# Substitutions in a nanobody directed at a Reichenbachiella receiver domain

The site posed a problem of mixed chemistry: nonpolar side chains on helices and a strand lay beside acidic, basic and amide groups. A binder had to cover the former without burying the latter unpartnered. The target was a response regulator receiver domain-containing protein from Reichenbachiella, possibly a single domain of it, and the binder was a 126-residue nanobody (VHH). None of these binders was made or assayed, and all structures and binding outcomes were computed.

Target sequence: MKSVKSIYVVEDDPISSFVIKLALQQHPAFDEAVEFKNGQVAVDHLLKNEANGNLPELILLDINMPVMDGWDFLDKFSEMGVSKDIPVVMLTSSINPNDIEKANAHELVKGFLSKPLNKEKLDEVLRLV

Starting nanobody: QVQLQESGGGLVQAGGSLRLSCAASGGDIEDMQMAWFRQAPGKAREFAAGILTELPIVDYEDSVKGRFTISRDNAKNTMYLQMNSLKPEDTAVYYCAARKSDLLLPKNEERFYDYWGKGTQVTVSS

Computed backbone of the complex, before any changes:
Amino acid sequence: MKSVKSIYVVEDDPISSFVIKLALQQHPAFDEAVEFKNGQVAVDHLLKNEANGNLPELILLDINMPVMDGWDFLDKFSEMGVSKDIPVVMLTSSINPNDIEKANAHELVKGFLSKPLNKEKLDEVLRLV
Amino acid sequence: QVQLQESGGGLVQAGGSLRLSCAASGGDIEDMQMAWFRQAPGKAREFAAGILTELPIVDYEDSVKGRFTISRDNAKNTMYLQMNSLKPEDTAVYYCAARKSDLLLPKNEERFYDYWGKGTQVTVSS
């Protein structure tokens, strides 16, 4: 019954982004993913679409990105009023206890998962939204 | 199927200490995200402490931070809650809960837990 129709994927590595998109397409509960190459582009898009309500139901956010990393994205996103309405799940390619502790302490972060995503991990994500 | 059994509850005076145990069977606790919840009389069941499956990343409800310590012993397949400096407001039925999970964060909401013990009563007298 649960369906997530609008997802943002914020990921700079095109191979990682493709694998995430493929996993989402293969999962029956996930529909459309919009991909952003960095946090700044994603923030700009959210700001542009905030007023018309064209906002995602979920943000999948990679931690390590050039220009604006995942933590920088969260700082800017927290300034937006809609930030509390949109769950953010952070993704990492490398398990780091400091990142886990930081994510656990951050009120906007609803989940934290290692890449690659698969059906089981996406089932977990559905329970977070 | 995973089964959980709490023990170690009882009556203790304020300022005292108590250690709860949650013995698991039908699965290995090192593969699980586990937590303690508590339900005070007339209140909803609430999160008290949680522990991640692979890393000793723990989370505590604010009112118990510094007084309660969650831990596990994988060899005994048992999770523990050490409760120090107990207060009358800690009086509650304490439940252990578990979930097999790929999440790297503890989750504080009971809806995320699939396996539950029957609970053990902790009563703190003044």

Numbering was sequential along each chain, not by an antibody scheme. Most starting contacts came from the binder's CDR3 loop, with a smaller contribution from CDR2. Each candidate was compared with the parent, the best design up to that point.

## D59G, S101T and D114N

Binder D59, in CDR2, grazed target N104. In CDR3, S101 hydrogen-bonded to target E124 and D114 formed a salt bridge with target R127. With all three replaced, predicted binding moved downward. No reliable pose emerged. Removing the charge that paired with R127 may have contributed, but the substitutions could not be separated.

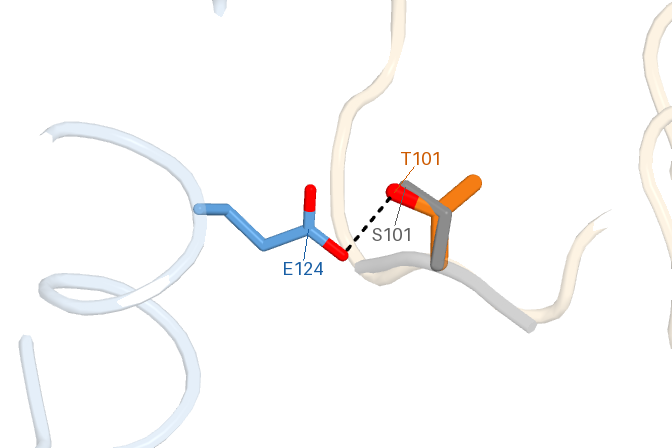
S101T beside target E124, with the old side chain in gray, the new one in orange and target residues in blue. Only one of the repeated predictions is pictured each time, with dashes for its possible hydrogen bonds; the discussion ignores those that don't recur across predictions.

## L105Y

Binder L105, in CDR3, lay against target I100, A103, N104, G111 and F112. The L105Y variant was predicted to lose affinity. Its placement was uncertain, although a long, rigid phenol plausibly suited this largely nonpolar surface less well than a compact aliphatic group.

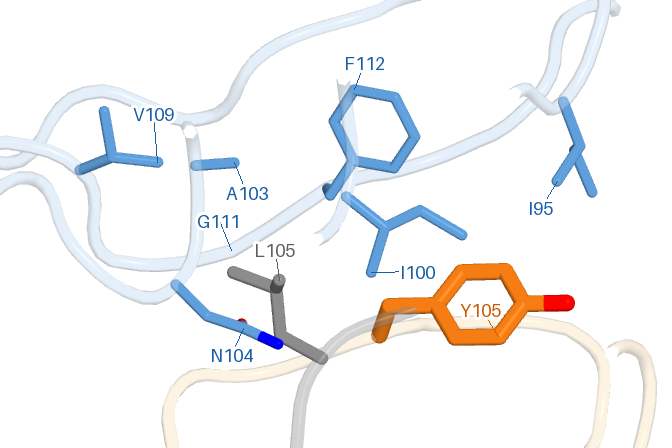
L105Y with target I100, A103, N104, G111 and F112.

## S101I, L104V and D114Q

Besides the polar contacts of S101 and D114, this candidate altered CDR3 residue L104, which touched target I95, I100, F112 and L113 and shared a backbone hydrogen bond with F112. The modelled interface was much less stable. No dependable pose was found. A lost hydroxyl, a shorter nonpolar side chain and a neutralized charge were all possible causes.

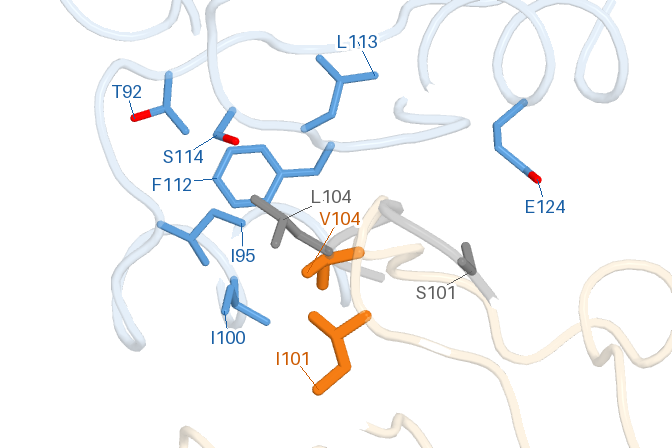
L104V and S101I with target I95, I100, F112, L113 and E124.

## I57V and D102E

Binder I57, in CDR2, rested on target I100, and D102, in CDR3, on target K121. Introducing I57V and D102E left predicted affinity about the same, and the parent was retained. Both contacts persisted, suggesting that these conservative changes preserved the relevant chemistry.

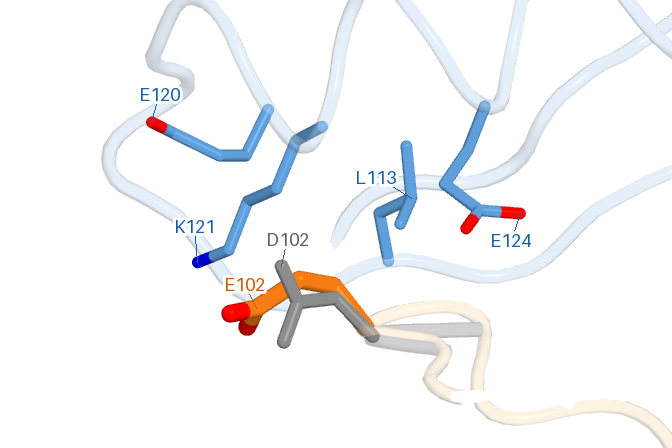
D102E with target L113, E120, K121 and E124.

## L52T and S101G

Binder L52, in CDR2, only brushed target I100, while S101 made its hydrogen bond to target E124. Predicted binding after L52T and S101G improved, and this candidate became the parent.

T52 had no consistent contact and G101 hardly reached E124, but the backbone of binder L103 now hydrogen-bonded to that glutamate. Binder L55 met target I95 and binder P106 met target A103, while binder L104 left L113 and L105 left A103 and N104. Glycine may have allowed CDR3 to settle differently, although its effect was not separated from that of L52T.

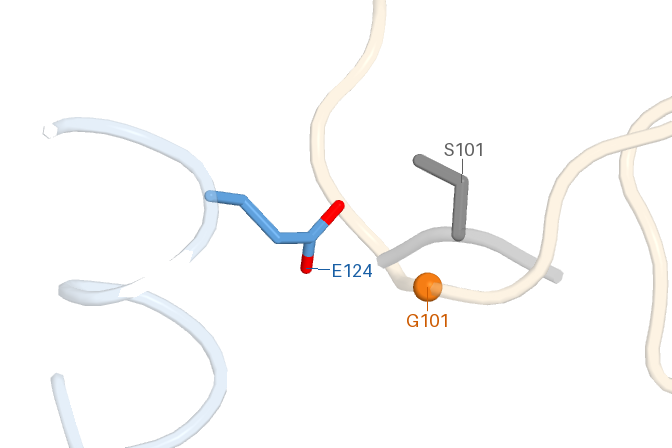
S101G beside target E124.

## R99V and P106V

In CDR3, R99 formed a salt bridge with target E124 but lay near the like-charged R127, and P106 contacted target A103, N104, V109 and G111. For this pair, the computed direction of binding was downward. V99 merely skimmed R127, V106 skimmed N104, and binder R111 lost a backbone hydrogen bond to R127. The old contacts had apparently been surrendered with little in exchange.

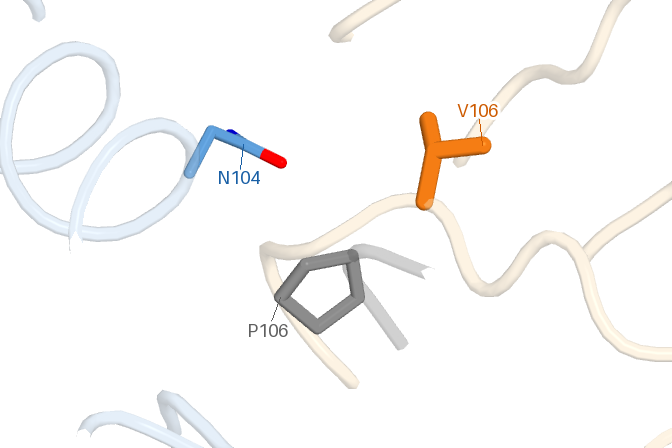
P106V beside target N104, with the old binder superposed on the new pose.

## L105R

In the current parent, binder L105 made only marginal contact with target K110 and L128. The L105R variant lost affinity in the prediction. R105 hydrogen-bonded to the backbone of K110 and lay against L128, but binder R111 lost a hydrogen bond to the backbone of target R127. As with tyrosine, a longer and more polar side chain seemed poorly suited to this position.

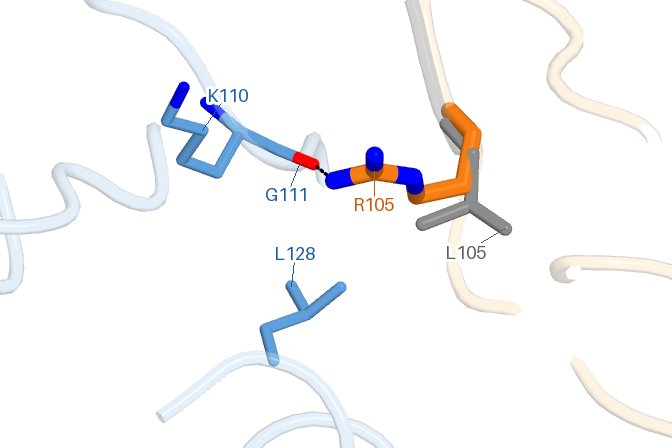
L105R with target K110, G111 and L128.

## G101R, D102G and L103Q

Binder G101 grazed target E124. D102 touched target K121 and hydrogen-bonded through its backbone to E124, despite their like charges. L103 made a similar backbone bond and covered target G111, L113, E124 and L128. After the three substitutions, the interface was predicted to be far less stable. The variant could not be placed reliably. A polar amide over the target's leucines was one plausible cost, and crowding at position 101 another.

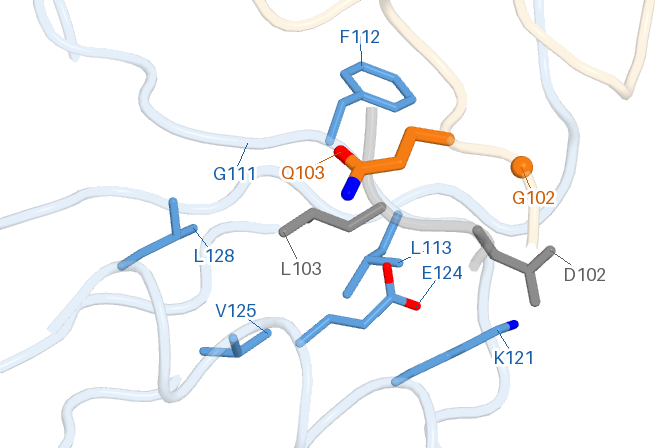
L103Q and D102G near target L113, K121, E124 and L128, with the variant superposed on the earlier design's pose.

## R99G, P106V and F112Y

Binder R99 still paired with target E124 close to R127, P106 lay against target A103, N104, V109 and G111, and binder F112, in CDR3, rested on target R127 and L128. Introducing the three substitutions raised predicted affinity, and all were carried forward.

G99 made no lasting contact, and the V106 backbone hydrogen-bonded to N104. Y112 kept the packing on the target and added a backbone bond to R127. In CDR2, E54 replaced L55 against target I95, and I57 reached target E101 and N104. Binder D102 and L103 lost their backbone bonds to E124. The salt bridge from R99 thus appeared dispensable. Because P106V had fared worse alongside R99V, its value probably depended on the surrounding loop.

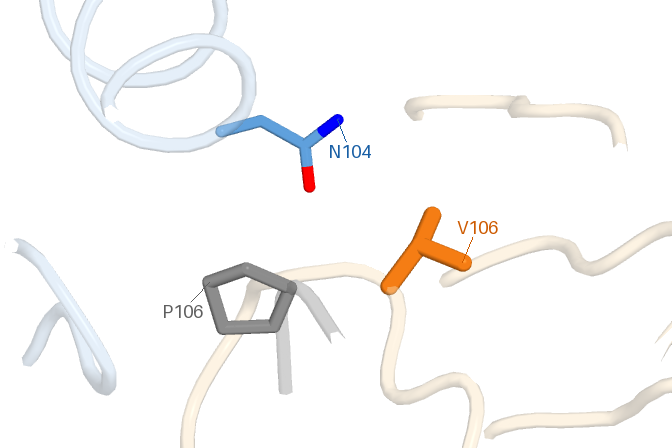
P106V beside target N104, with the old binder superposed on the new pose.

## D59K, Y112W and Y113F

Binder D59 now hydrogen-bonded to target N104. Y112 contacted target R127 and L128, with a backbone bond to the arginine, and neighbouring Y113 brushed R127. Modelled binding after these substitutions deteriorated sharply.

K59 touched N104 and bonded to its backbone, W112 kept the packing but lost the bond to R127, and F113 had no regular contact. Binder L104 gained a backbone bond to N104, and L105 reached target K110. These mixed changes did not explain so large a decline.

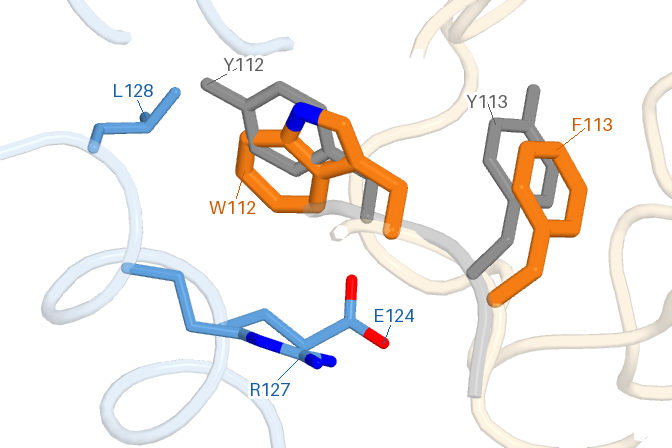
Y112W and Y113F with target E124, R127 and L128.

## L105I

Binder L105 by then lay against target A103, N104, V109, G111 and F112. With L105I, predicted binding moved upward, and the candidate became the parent. I105 exchanged contact with F112 for K110, while binder L104 lost contact with target I95. Isoleucine preserved the size and nonpolar character that tyrosine and arginine had not, and its branching near the backbone may have fitted this surface better.

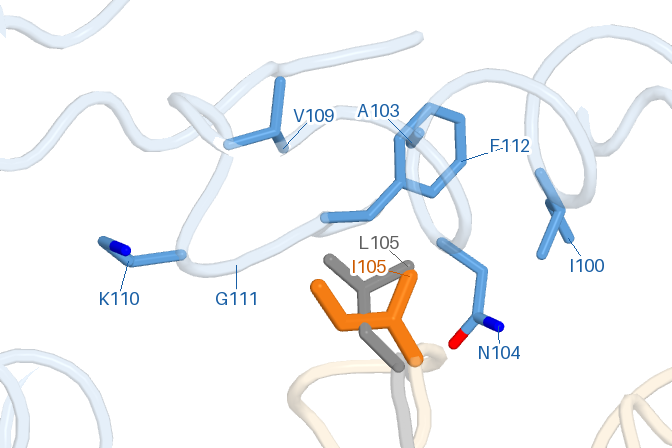
L105I with target A103, N104, V109, K110, G111 and F112.

## I29V and V106P

Binder I29, in CDR1, had no persistent target contact, whereas the V106 backbone hydrogen-bonded to target N104. The double variant was predicted to lose much affinity. V29 stayed clear of the target and P106 scarcely touched N104. Binder D59 lost its bond to N104, I105 left target K110, and the backbone pairing with target F112 shifted from binder L103 to L104. Proline, which lacks a backbone NH, was the likelier cause.

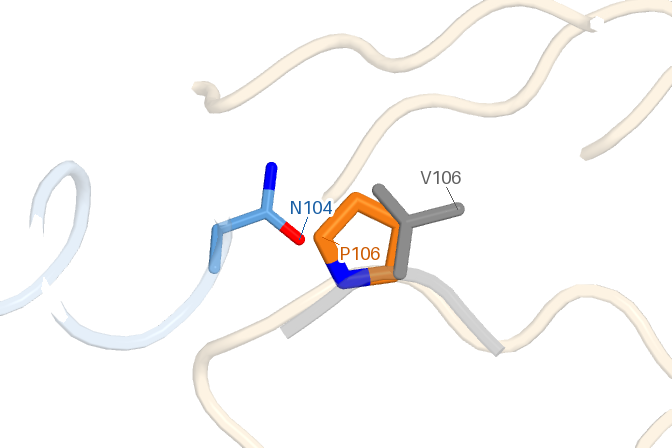
V106P, from the candidate also carrying I29V, beside target N104.

## V106P

Here binder V106, with its backbone bond to target N104, was replaced alone. The computed interface was again far less stable. P106 rested against N104 without the hydrogen bond, and the D59 bond to N104 and the I105 contact with target K110 both disappeared. Proline had been accommodated in the earlier parents, but this loop arrangement apparently relied on a backbone donor at position 106.

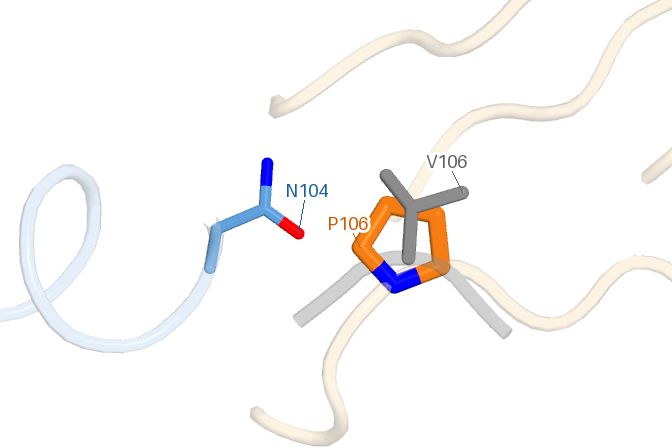
V106P beside target N104.

## L104I

Binder L104 lay against target F112 and L113. Introducing L104I greatly lowered predicted affinity. I104 touched target I100 and F112 but not L113. Binder L103 reached L113 and I105 reached F112, but I105 left target V109 and K110, D59 lost its bond to target N104, and binder D102 approached the like-charged target E124. Branching near the backbone, also present in the earlier L104V candidate, may have displaced the loop.

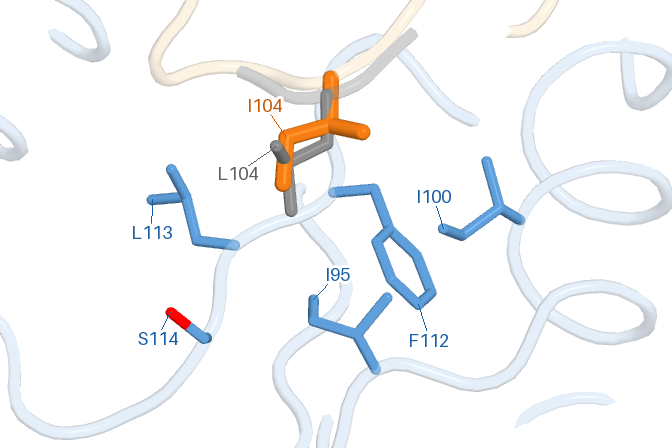
L104I with target I95, I100, F112, L113 and S114.

## P56D, G99V and L104I

Binder P56, in CDR2, and G99 had no stable target contacts, while L104 touched target F112 and L113. Expected binding after the three substitutions deteriorated markedly.

D56 remained out of contact and V99 grazed target R127. I104 met target I95, I100 and F112, bonding to the F112 backbone, but again missed L113. Binder L55 and I57 shifted toward target N96 and P97, and D59 touched target N104 without its hydrogen bond. L104I, already costly alone, could have accounted for the result.

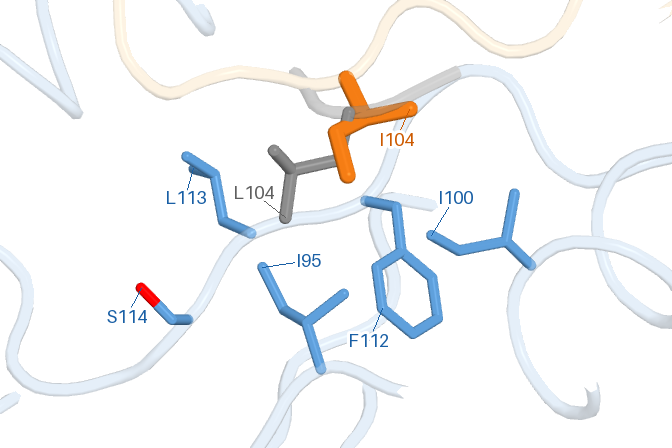
L104I, from the candidate also carrying P56D and G99V, with target I95, I100, F112 and L113.

## I57V and V106P

Binder I57 contacted target I100, E101 and N104, and the V106 backbone bonded to N104. The predicted direction of binding was downward. V57 no longer reached E101, and P106 only skimmed N104. Binder L103 and L104 gained nonpolar contacts, but the D59 bond to N104, the L103 backbone bond to target F112 and the I105 contact with target V109 were lost. Proline was again the probable cause, although the contacts did not explain why the decline was milder than with V106P alone.

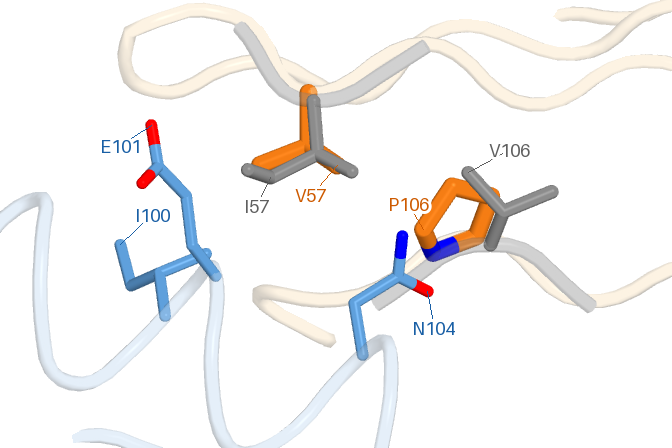
I57V and V106P with target I100, E101 and N104.

## D114Q

Binder D114 still formed its salt bridge with target R127. The D114Q variant lost a great deal of predicted affinity. Q114 lay against R127 without a charge to pair with it, and binder Y112 lost its backbone bond to that residue, although L103 gained contact with target L113. The carboxylate probably helped position R127, consistent with the poorer predictions for both earlier candidates that carried an amide here.

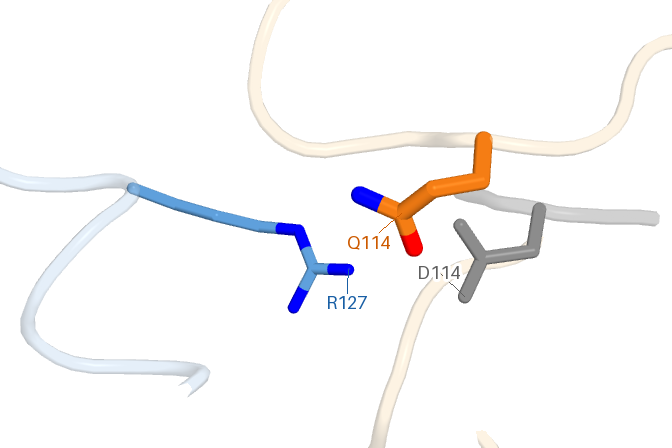
D114Q beside target R127.

## L55M and L103N

Binder L55 rested on target P97 and I100. L103 shared a backbone hydrogen bond with target F112 and lay against E124 and L128. The interface after both substitutions was far less stable in the model. No trustworthy pose was obtained. As with L103Q, an amide may have suited the surface around L128 poorly, but neither substitution at position 103 was examined alone.

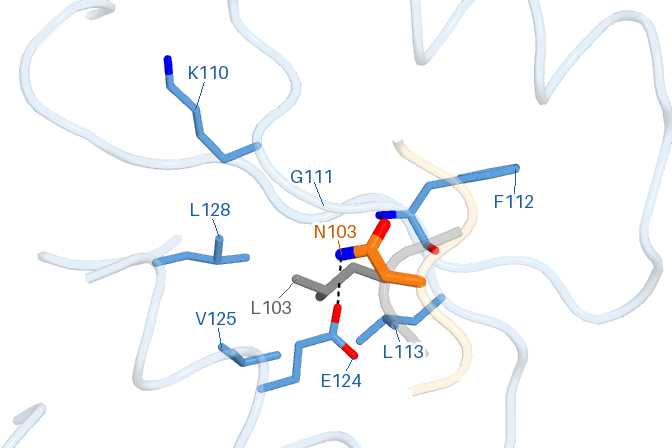
L103N with target F112, L113, E124 and L128.

## The resulting design

The best design was the L105I candidate, which carried L52T, R99G, S101G, L105I, P106V and F112Y. It was predicted to bind far better than the starting nanobody, with a confidently modelled interface.

Final nanobody: QVQLQESGGGLVQAGGSLRLSCAASGGDIEDMQMAWFRQAPGKAREFAAGITTELPIVDYEDSVKGRFTISRDNAKNTMYLQMNSLKPEDTAVYYCAAGKGDLLIVKNEERYYDYWGKGTQVTVSS

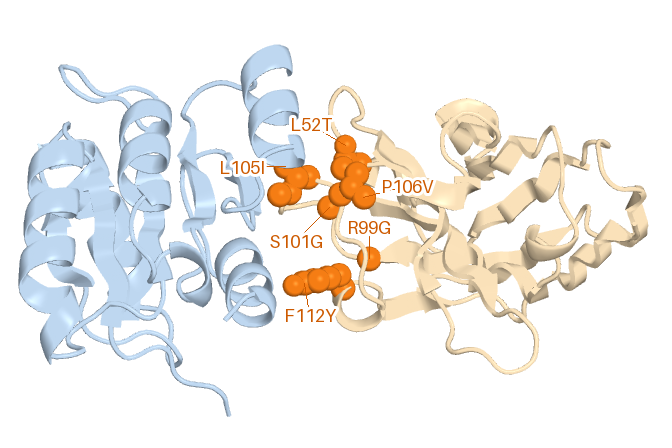
The whole final complex, with the target in pale blue, the binder in pale orange and side chains that differ from the start as orange spheres.

## What the predictions favored

The predictions favored an aliphatic CDR3 core along the target's strand and adjoining helices. Binder L103 paired with the F112 backbone and covered L128, L104 lay on F112 and L113, and I105 filled the surface between A103 and G111. Shape mattered, since isoleucine was preferred at position 105 and leucine at 104. In CDR2, L55 and I57 supplied further nonpolar cover for target I100.

Polar contacts flanked this core. Target R127 was best served by an acidic side chain at binder position 114 and by backbone bonds from R111 and Y112. Target N104 bonded to binder D59 and the V106 backbone. Glycines at positions 99 and 101 and tyrosine at 112 belonged to improved candidates, though none was assessed alone.

The changes to avoid, on these predictions, were neutralizing D114, placing tyrosine or arginine at 105, moving the branch toward the backbone at 104, and restoring proline at 106 once its backbone had engaged N104. Amides at 103 were also disfavored, although only in combination with other substitutions.